Interviewer: Which surface does this minibinder cover on the REDY-like protein HapK, from Pseudomonadota?

Target sequence: MTTVIVLFNLKPGVSVADYERFARETDLPIVNKLPSVNHFEVLRSTGLLGGGNAPFQYIEILRLKSLEALGNDVSSDTMKRVAAEFRKLADNPQFILTESVGAQQ

Starting binder, 89 residues: SSALFRRLQRRARRLEAELAEAIEEAEEAEDDEEQDELLFPLEMQQMIVADAKRRANYYYARGNDAGLRRIERILRQVGRIFERLLASQ

This is the structural model for those sequences.
């Protein structure tokens, strides 16, 4: 089981409302139905615990059966268009591959 | 086995080179929509190859040939998906 963390800010000129509409209506429903995806969640940062701005506006958590299974699922025309729309909205998103430290794997 | 591991590494290196070339070519596309649609699936395959190489090192260090054979299947799948992505253009 692999977890991918995606960190990003919105591109200049992209509104929170427009991005979150895409997330709720397109990204979340489609990605959560992929065979490779156990769970997909989009989180909006609300600031640092001690005050001040978080380093990223959005965090995505993608829990996968495996990375290679996701690679197969995202080669479809539908996922190409979903991913292309995401790229128009997100500013240089960072995709981080992770493994559980607690030996849940 | 050492032979299986070396074969996997050669396949991974070939895939990395081919994917890097395809990504560079996709970055030169004049149409932003075409560029966006090509880059994501190719970059995903790049990440899969990098992860496969890391996992292969782990399995080889522990003598786990079953793990290495799984990595070989993953790399073969990357190759098939890559060819499909190129043919779709």
């Amino acid at each position: 089981m692999t977890t991918v963390i995606v960190l990003f800010n919105l591109k200049p000129g992209v509104s929170v409302a427009d991005y979150e509409r895409f997330a709720r209506e397109t990204d979340l429903p489609i990605v959560n139905k992929l065979p490779s995806v156990n769970h997909f969640e989009v989180l909006r940062s609300t600031g640092l615990l001690g005050g001040g701005n978080a380093p990223f506006q959005y965090i995505e958590i993608l829990r996968l059966k495996s990375l290679e299974a996701l690679g197969n699922d995202v080669s479809s025309d539908t996922m190409k268009r979903v991913a292309a729309e995401f790229r128009k909205l997100a500013d240089n998103p960072q995709f981080i591959l992770t493994e559980s430290v607690g030996a849940q794997q | 086995s050492s032979a299986l591991f070396r074969r996997l590494q050669r396949r991974a290196r070939r895939l990395e080179a081919e994917l890097a070339e395809a990504i560079e070519e996709a970055e030169e596309a004049e149409d932003d929509e075409e560029q966006d649609e090509l880059l994501f699936p190719l970059e995903m395959q790049q990440m899969i190859v990098a992860d496969a190489k890391r996992r292969a090192n782990y399995y080889y260090a522990r003598g786990n040939d079953a793990g290495l054979r799984r990595i070989e299947r993953i790399l073969r799948q990357v190759g098939r998906i890559f060819e499909r992505l190129l043919a779709s253009q």

Designer: The binder's second and third helices lie across a mostly helical face. The target offers hydrophobic L67, L70, V74, A83 and F95, alongside acidic E68 and E99 and basic K80, R87 and K88. All structures and binding effects here are computed and would need experimental confirmation. Each variant mutates the template, the best binder so far.

Interviewer: Explain what E33D does to binding.

Designer: It leaves predicted binding about unchanged. On the second helix, the shorter aspartate keeps glutamate's salt bridge to target K88, so either acid seems to serve. The template stays.

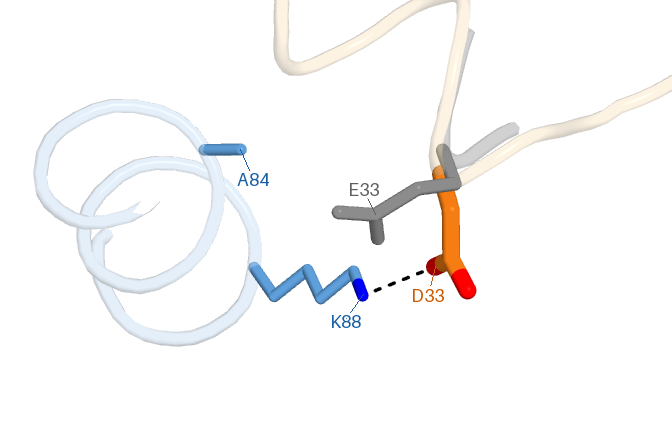
E33D near target A84 and K88, with the old side chain gray, the new one orange and target residues blue. Only one of the repeated predictions is pictured each time, with dashes for its possible hydrogen bonds; the text counts only contacts that most of the models share.

Interviewer: How do I48F and L85F together change affinity?

Designer: They lower predicted affinity sharply. In the template, I48 on the second helix rests against target L67 and E68, while L85 on the third grazes target S75 and K80. The rings may be too bulky, but the variant has no reliable pose to check, and I can't separate the mutations. Both are dropped.

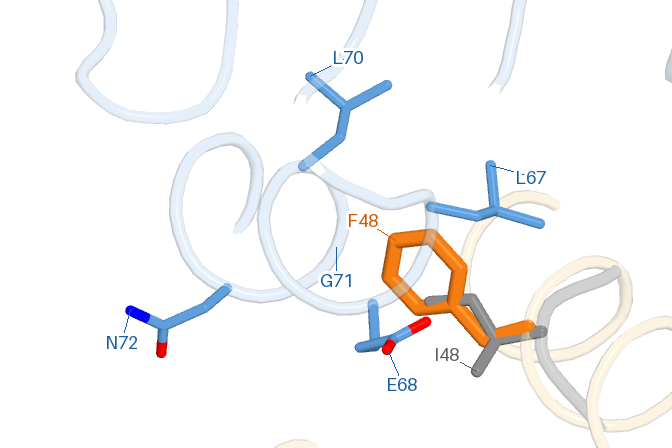
I48F, laid onto the earlier design's pose, with target L67, E68 and G71.

Interviewer: Give a verdict on S88D: tighter, looser or the same?

Designer: About the same, as modelled. This third-helix position trades a hydrogen bond to target K80 for a salt bridge, but its new charge sits near target D77. Attraction and repulsion may cancel. Serine stays.

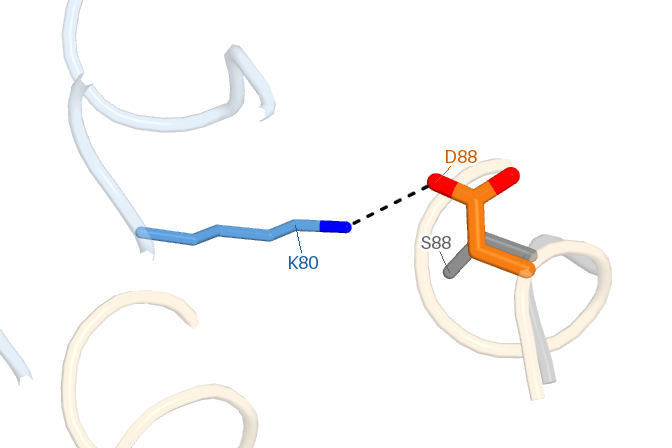
S88D beside target K80.

Interviewer: Does Q77S weaken or strengthen the grip?

Designer: It is predicted to weaken it. From the third helix, glutamine hydrogen-bonds to the backbone of target E68. Serine, probably too short, makes no lasting contact. Binder R84 gains a hydrogen bond to target S75, but binder D36 loses its salt bridge to target R87.

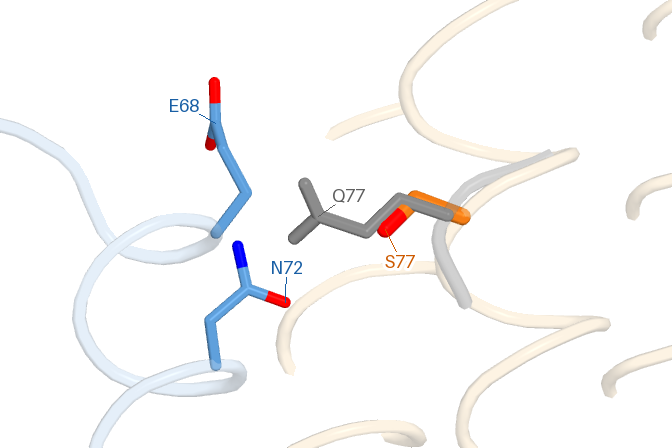
Q77S with target E68 and N72.

Interviewer: Does Q77Y enhance binding?

Designer: No, it reduces predicted binding. Tyrosine gives up the backbone bond, lies against target E68 and N72, and hydrogen-bonds to the latter. Binder R84 also gains hydrogen bonds, so contacts alone don't explain the decline. Perhaps a flexible side chain fits better than a rigid ring. Glutamine stays.

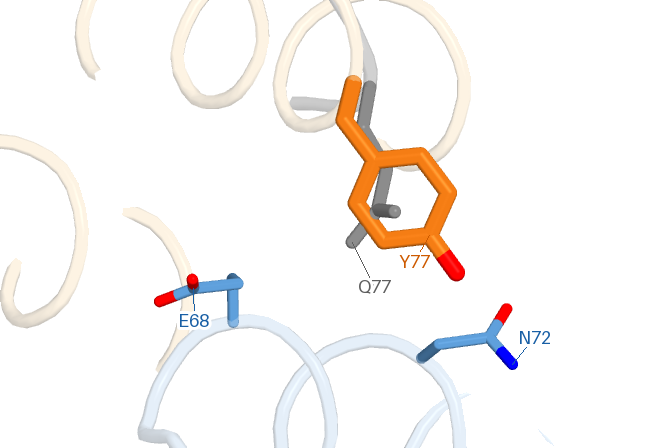
Q77Y with target E68 and N72.

Interviewer: What does Q45S do to binding?

Designer: It greatly impairs it in the model. Glutamine reaches from the second helix to hydrogen-bond with the backbone of target G71, whereas serine holds on to nothing. Binder M44 and I48 also lose packing against target V74 and E68, respectively, though new contacts form with target L97. I infer that the long side chain helps seat the helix, and it stays.

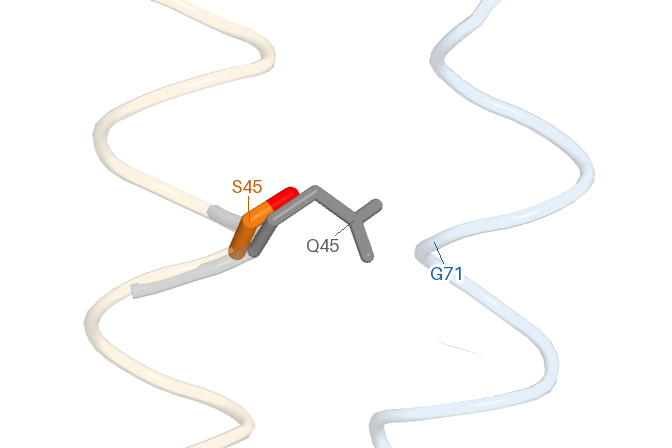
Q45S beside target G71.

Interviewer: How does affinity respond to I48H with R84T?

Designer: It is expected to fall steeply, and both are discarded. Histidine puts a polar ring where isoleucine meets target L67 and E68. Threonine replaces a third-helix arginine that only brushes target N72 and S75. I suspect position 48, but the mutations come together and the pose is too uncertain to read.

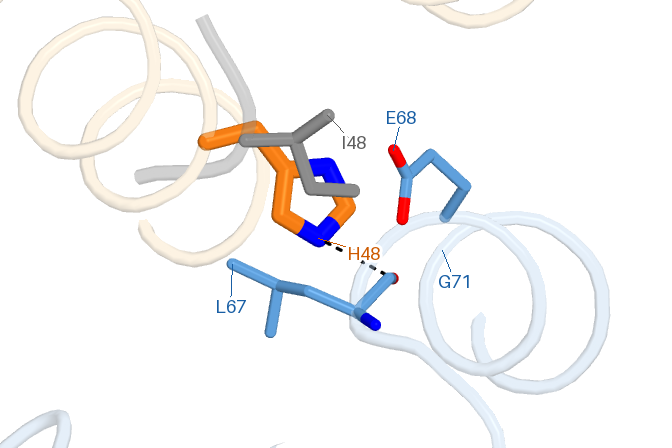
I48H with target L67, E68 and G71.

Interviewer: Your verdict on Q35M?

Designer: Tighter, by prediction, and it becomes the template. Neither side chain at this second-helix position steadily touches the target. Elsewhere, binder D36 loses packing against target A84 and R87, and binder D51 is no longer close to the like charge of target E68. That relief, or methionine's liking for helices, might help, but the contacts give no clear explanation.

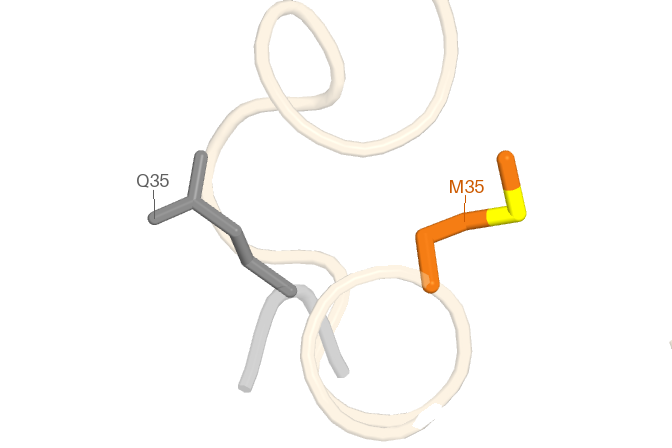
Q35M, with the old binder laid onto the new pose and no target residue close enough to draw.

Interviewer: Is the grip stronger or weaker with I48A?

Designer: Much weaker, as computed. Isoleucine packs against target L67 and E68, while alanine scarcely reaches the leucine. This mutation comes alone, so it suggests the site needs hydrophobic bulk. The paired variants with rings here also fare badly, consistent with a snug space. Isoleucine stays.

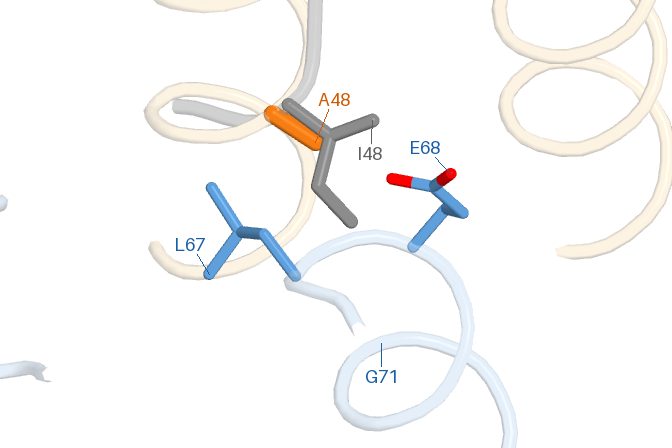
I48A with target L67, E68 and G71.

Interviewer: Does E33D combined with L85Q enhance binding?

Designer: No, predicted binding drops heavily. Aspartate forms a salt bridge to target K88, which glutamate only skims in this template, but glutamine loses leucine's packing on target S75. Binder F40 also leaves target F95, and binder Q45 loses its backbone bond. E33D alone is neutral on the starting design, so L85Q is the likelier cause. Neither is kept.

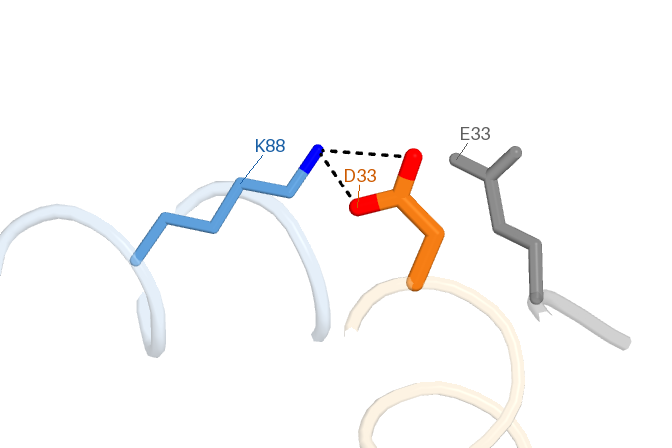
E33D beside target K88.

Interviewer: Explain the effect of L38Q with D51M.

Designer: They severely impair modelled binding. Both are on the second helix. Position 38 loses its faint touch on target K80, and methionine keeps aspartate's contact with target L67 but not L97. Binder R55 switches its salt bridge from target E68 to E99, and binder F40 loses target F95. Either mutation could be responsible, and both are dropped.

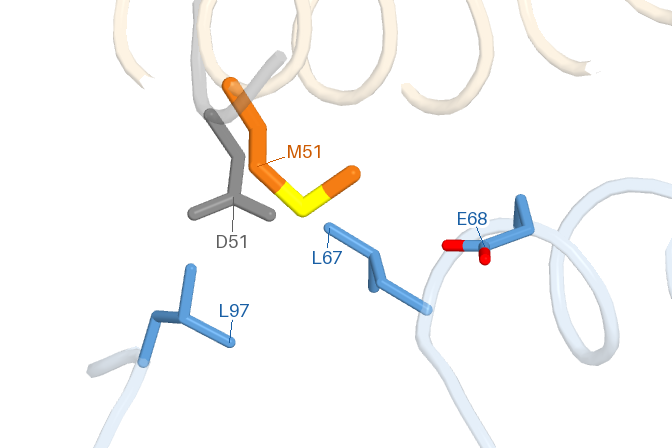
D51M with target L67, E68 and L97.

Interviewer: How does E37V change affinity?

Designer: It probably leaves it unchanged, going by the prediction. This second-helix glutamate leans on target R81, while valine leans on target K80 and A84. One packing arrangement seems to replace another, with no need for the charge. The template stays.

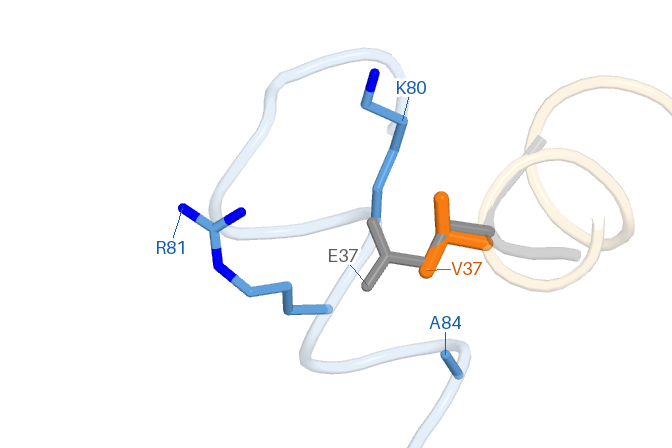
E37V with target K80, R81 and A84.

Interviewer: Tighter, looser or the same for L39M with I81W?

Designer: Far looser in the prediction, so neither is kept. Methionine rests on target R87, as leucine does. On the third helix, isoleucine touches target N72, while tryptophan spreads over E68, G71 and N72 and hydrogen-bonds to the last. Yet binder Q45 and Q77 both lose their bonds to the target backbone. The large ring may crowd them out, though it isn't tested alone.

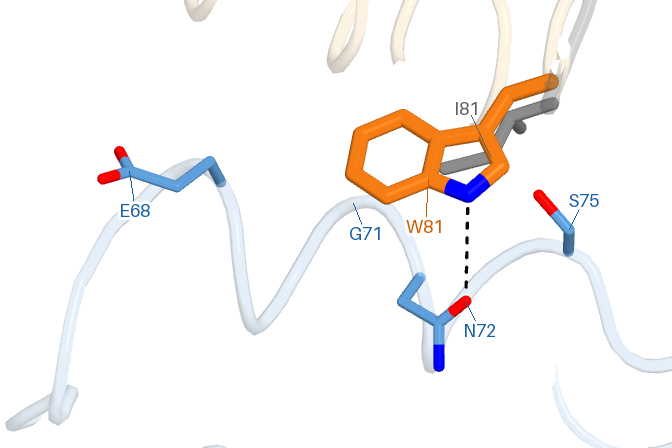
I81W with target E68, G71, N72 and S75.

Interviewer: Do E37Q and L39I weaken or strengthen the grip?

Designer: They strengthen the predicted grip, and this variant becomes the template. Glutamine keeps the contact with target R81 and adds K80, while isoleucine preserves leucine's packing on target R87. Those basic side chains have long hydrocarbon stems that uncharged residues can lie against. The broader contact may help, but neither mutation can be credited separately.

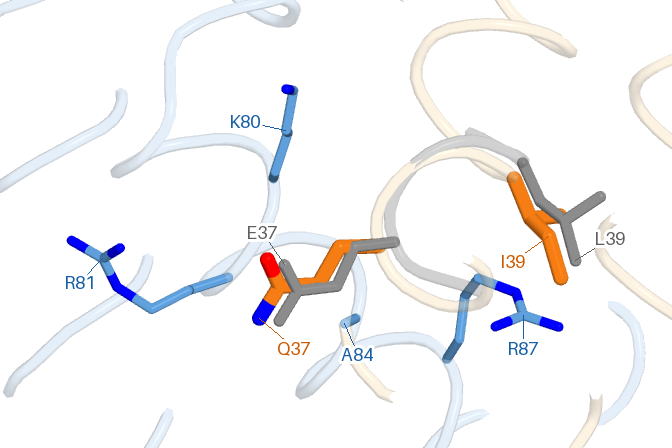
E37Q and L39I with target K80, R81, A84 and R87.

Interviewer: Does M44V with Q77M enhance binding?

Designer: No, computed binding is essentially unaltered, so the template stays. On the second helix, valine keeps methionine's contacts with target L70 and V74. The new methionine at 77 only grazes target N72, and the backbone bonds from binder positions 45 and 77 both disappear. New packing, of binder P41 on target V74 and binder M47 on target L97, may compensate. Those bonds apparently aren't indispensable.

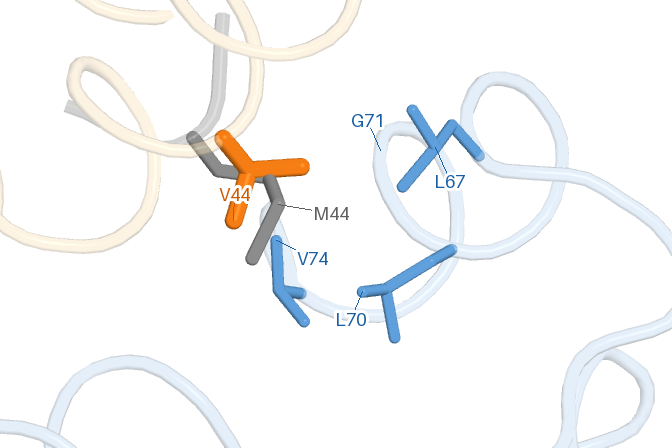
M44V with target L67, L70, G71 and V74.

Interviewer: What do Q37N and P41A do to binding?

Designer: They impair it badly in the model. Asparagine keeps target K80 but loses R81, and alanine loses proline's light contacts with target V74, S75 and K80. Binder D36 and I39 let go of target R87, and binder F40 of target V74. Proline shapes a helix's backbone, so removing it may shift this stretch, but the pair leaves the cause open. Both are dropped.

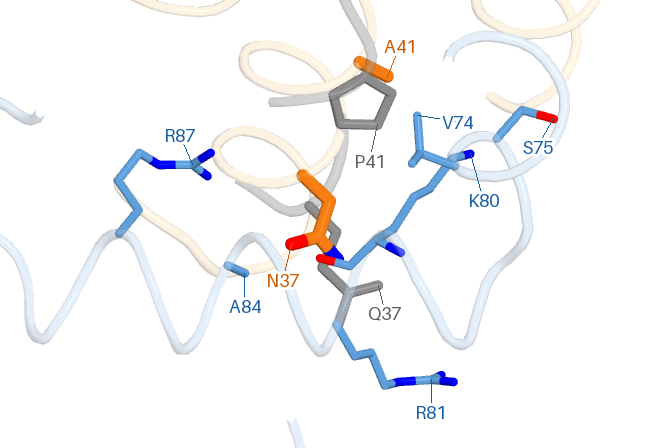
Q37N and P41A with target V74, S75, K80, R81 and R87.

Interviewer: Which design comes out best overall?

Designer: The one carrying Q35M, E37Q and L39I. It has a confidently modelled interface and is predicted to bind far better than the start.

Final binder: SSALFRRLQRRARRLEAELAEAIEEAEEAEDDEEMDQLIFPLEMQQMIVADAKRRANYYYARGNDAGLRRIERILRQVGRIFERLLASQ

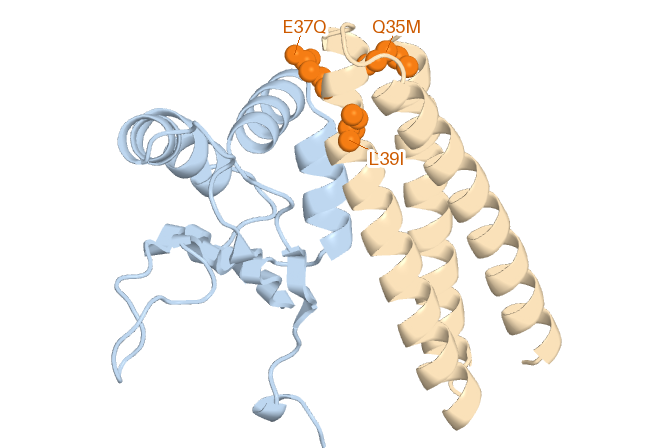
The whole final complex, with the target pale blue, the binder pale orange and side chains that differ from the start as orange spheres.

Interviewer: What does this target want from a binder?

Designer: The predictions favor a hydrophobic center on the second helix: F40 against target V74, A83 and F95, methionine or possibly valine at 44 against target L70 and V74, and isoleucine at 48 against target L67 and E68. Glutamines at binder 45 and 77 reach the target backbone and beat serine, while binder I81 and L85 cover target N72 and S75.

At the edges, binder D36 pairs with target R87 and binder R54 with target E99, though those positions go untested. The best design also has binder Q37 and I39 along the target's basic side chains, and M35 away from the interface. Binder positions 33 and 88 each tolerate aspartate.

The predictions argue against shrinking binder 45 or 48, and against serine or tyrosine at 77. From paired mutations, they also caution against rings at 48 or 81 and against replacing P41, D51 or L85. Extra contacts alone don't make a better predicted binder.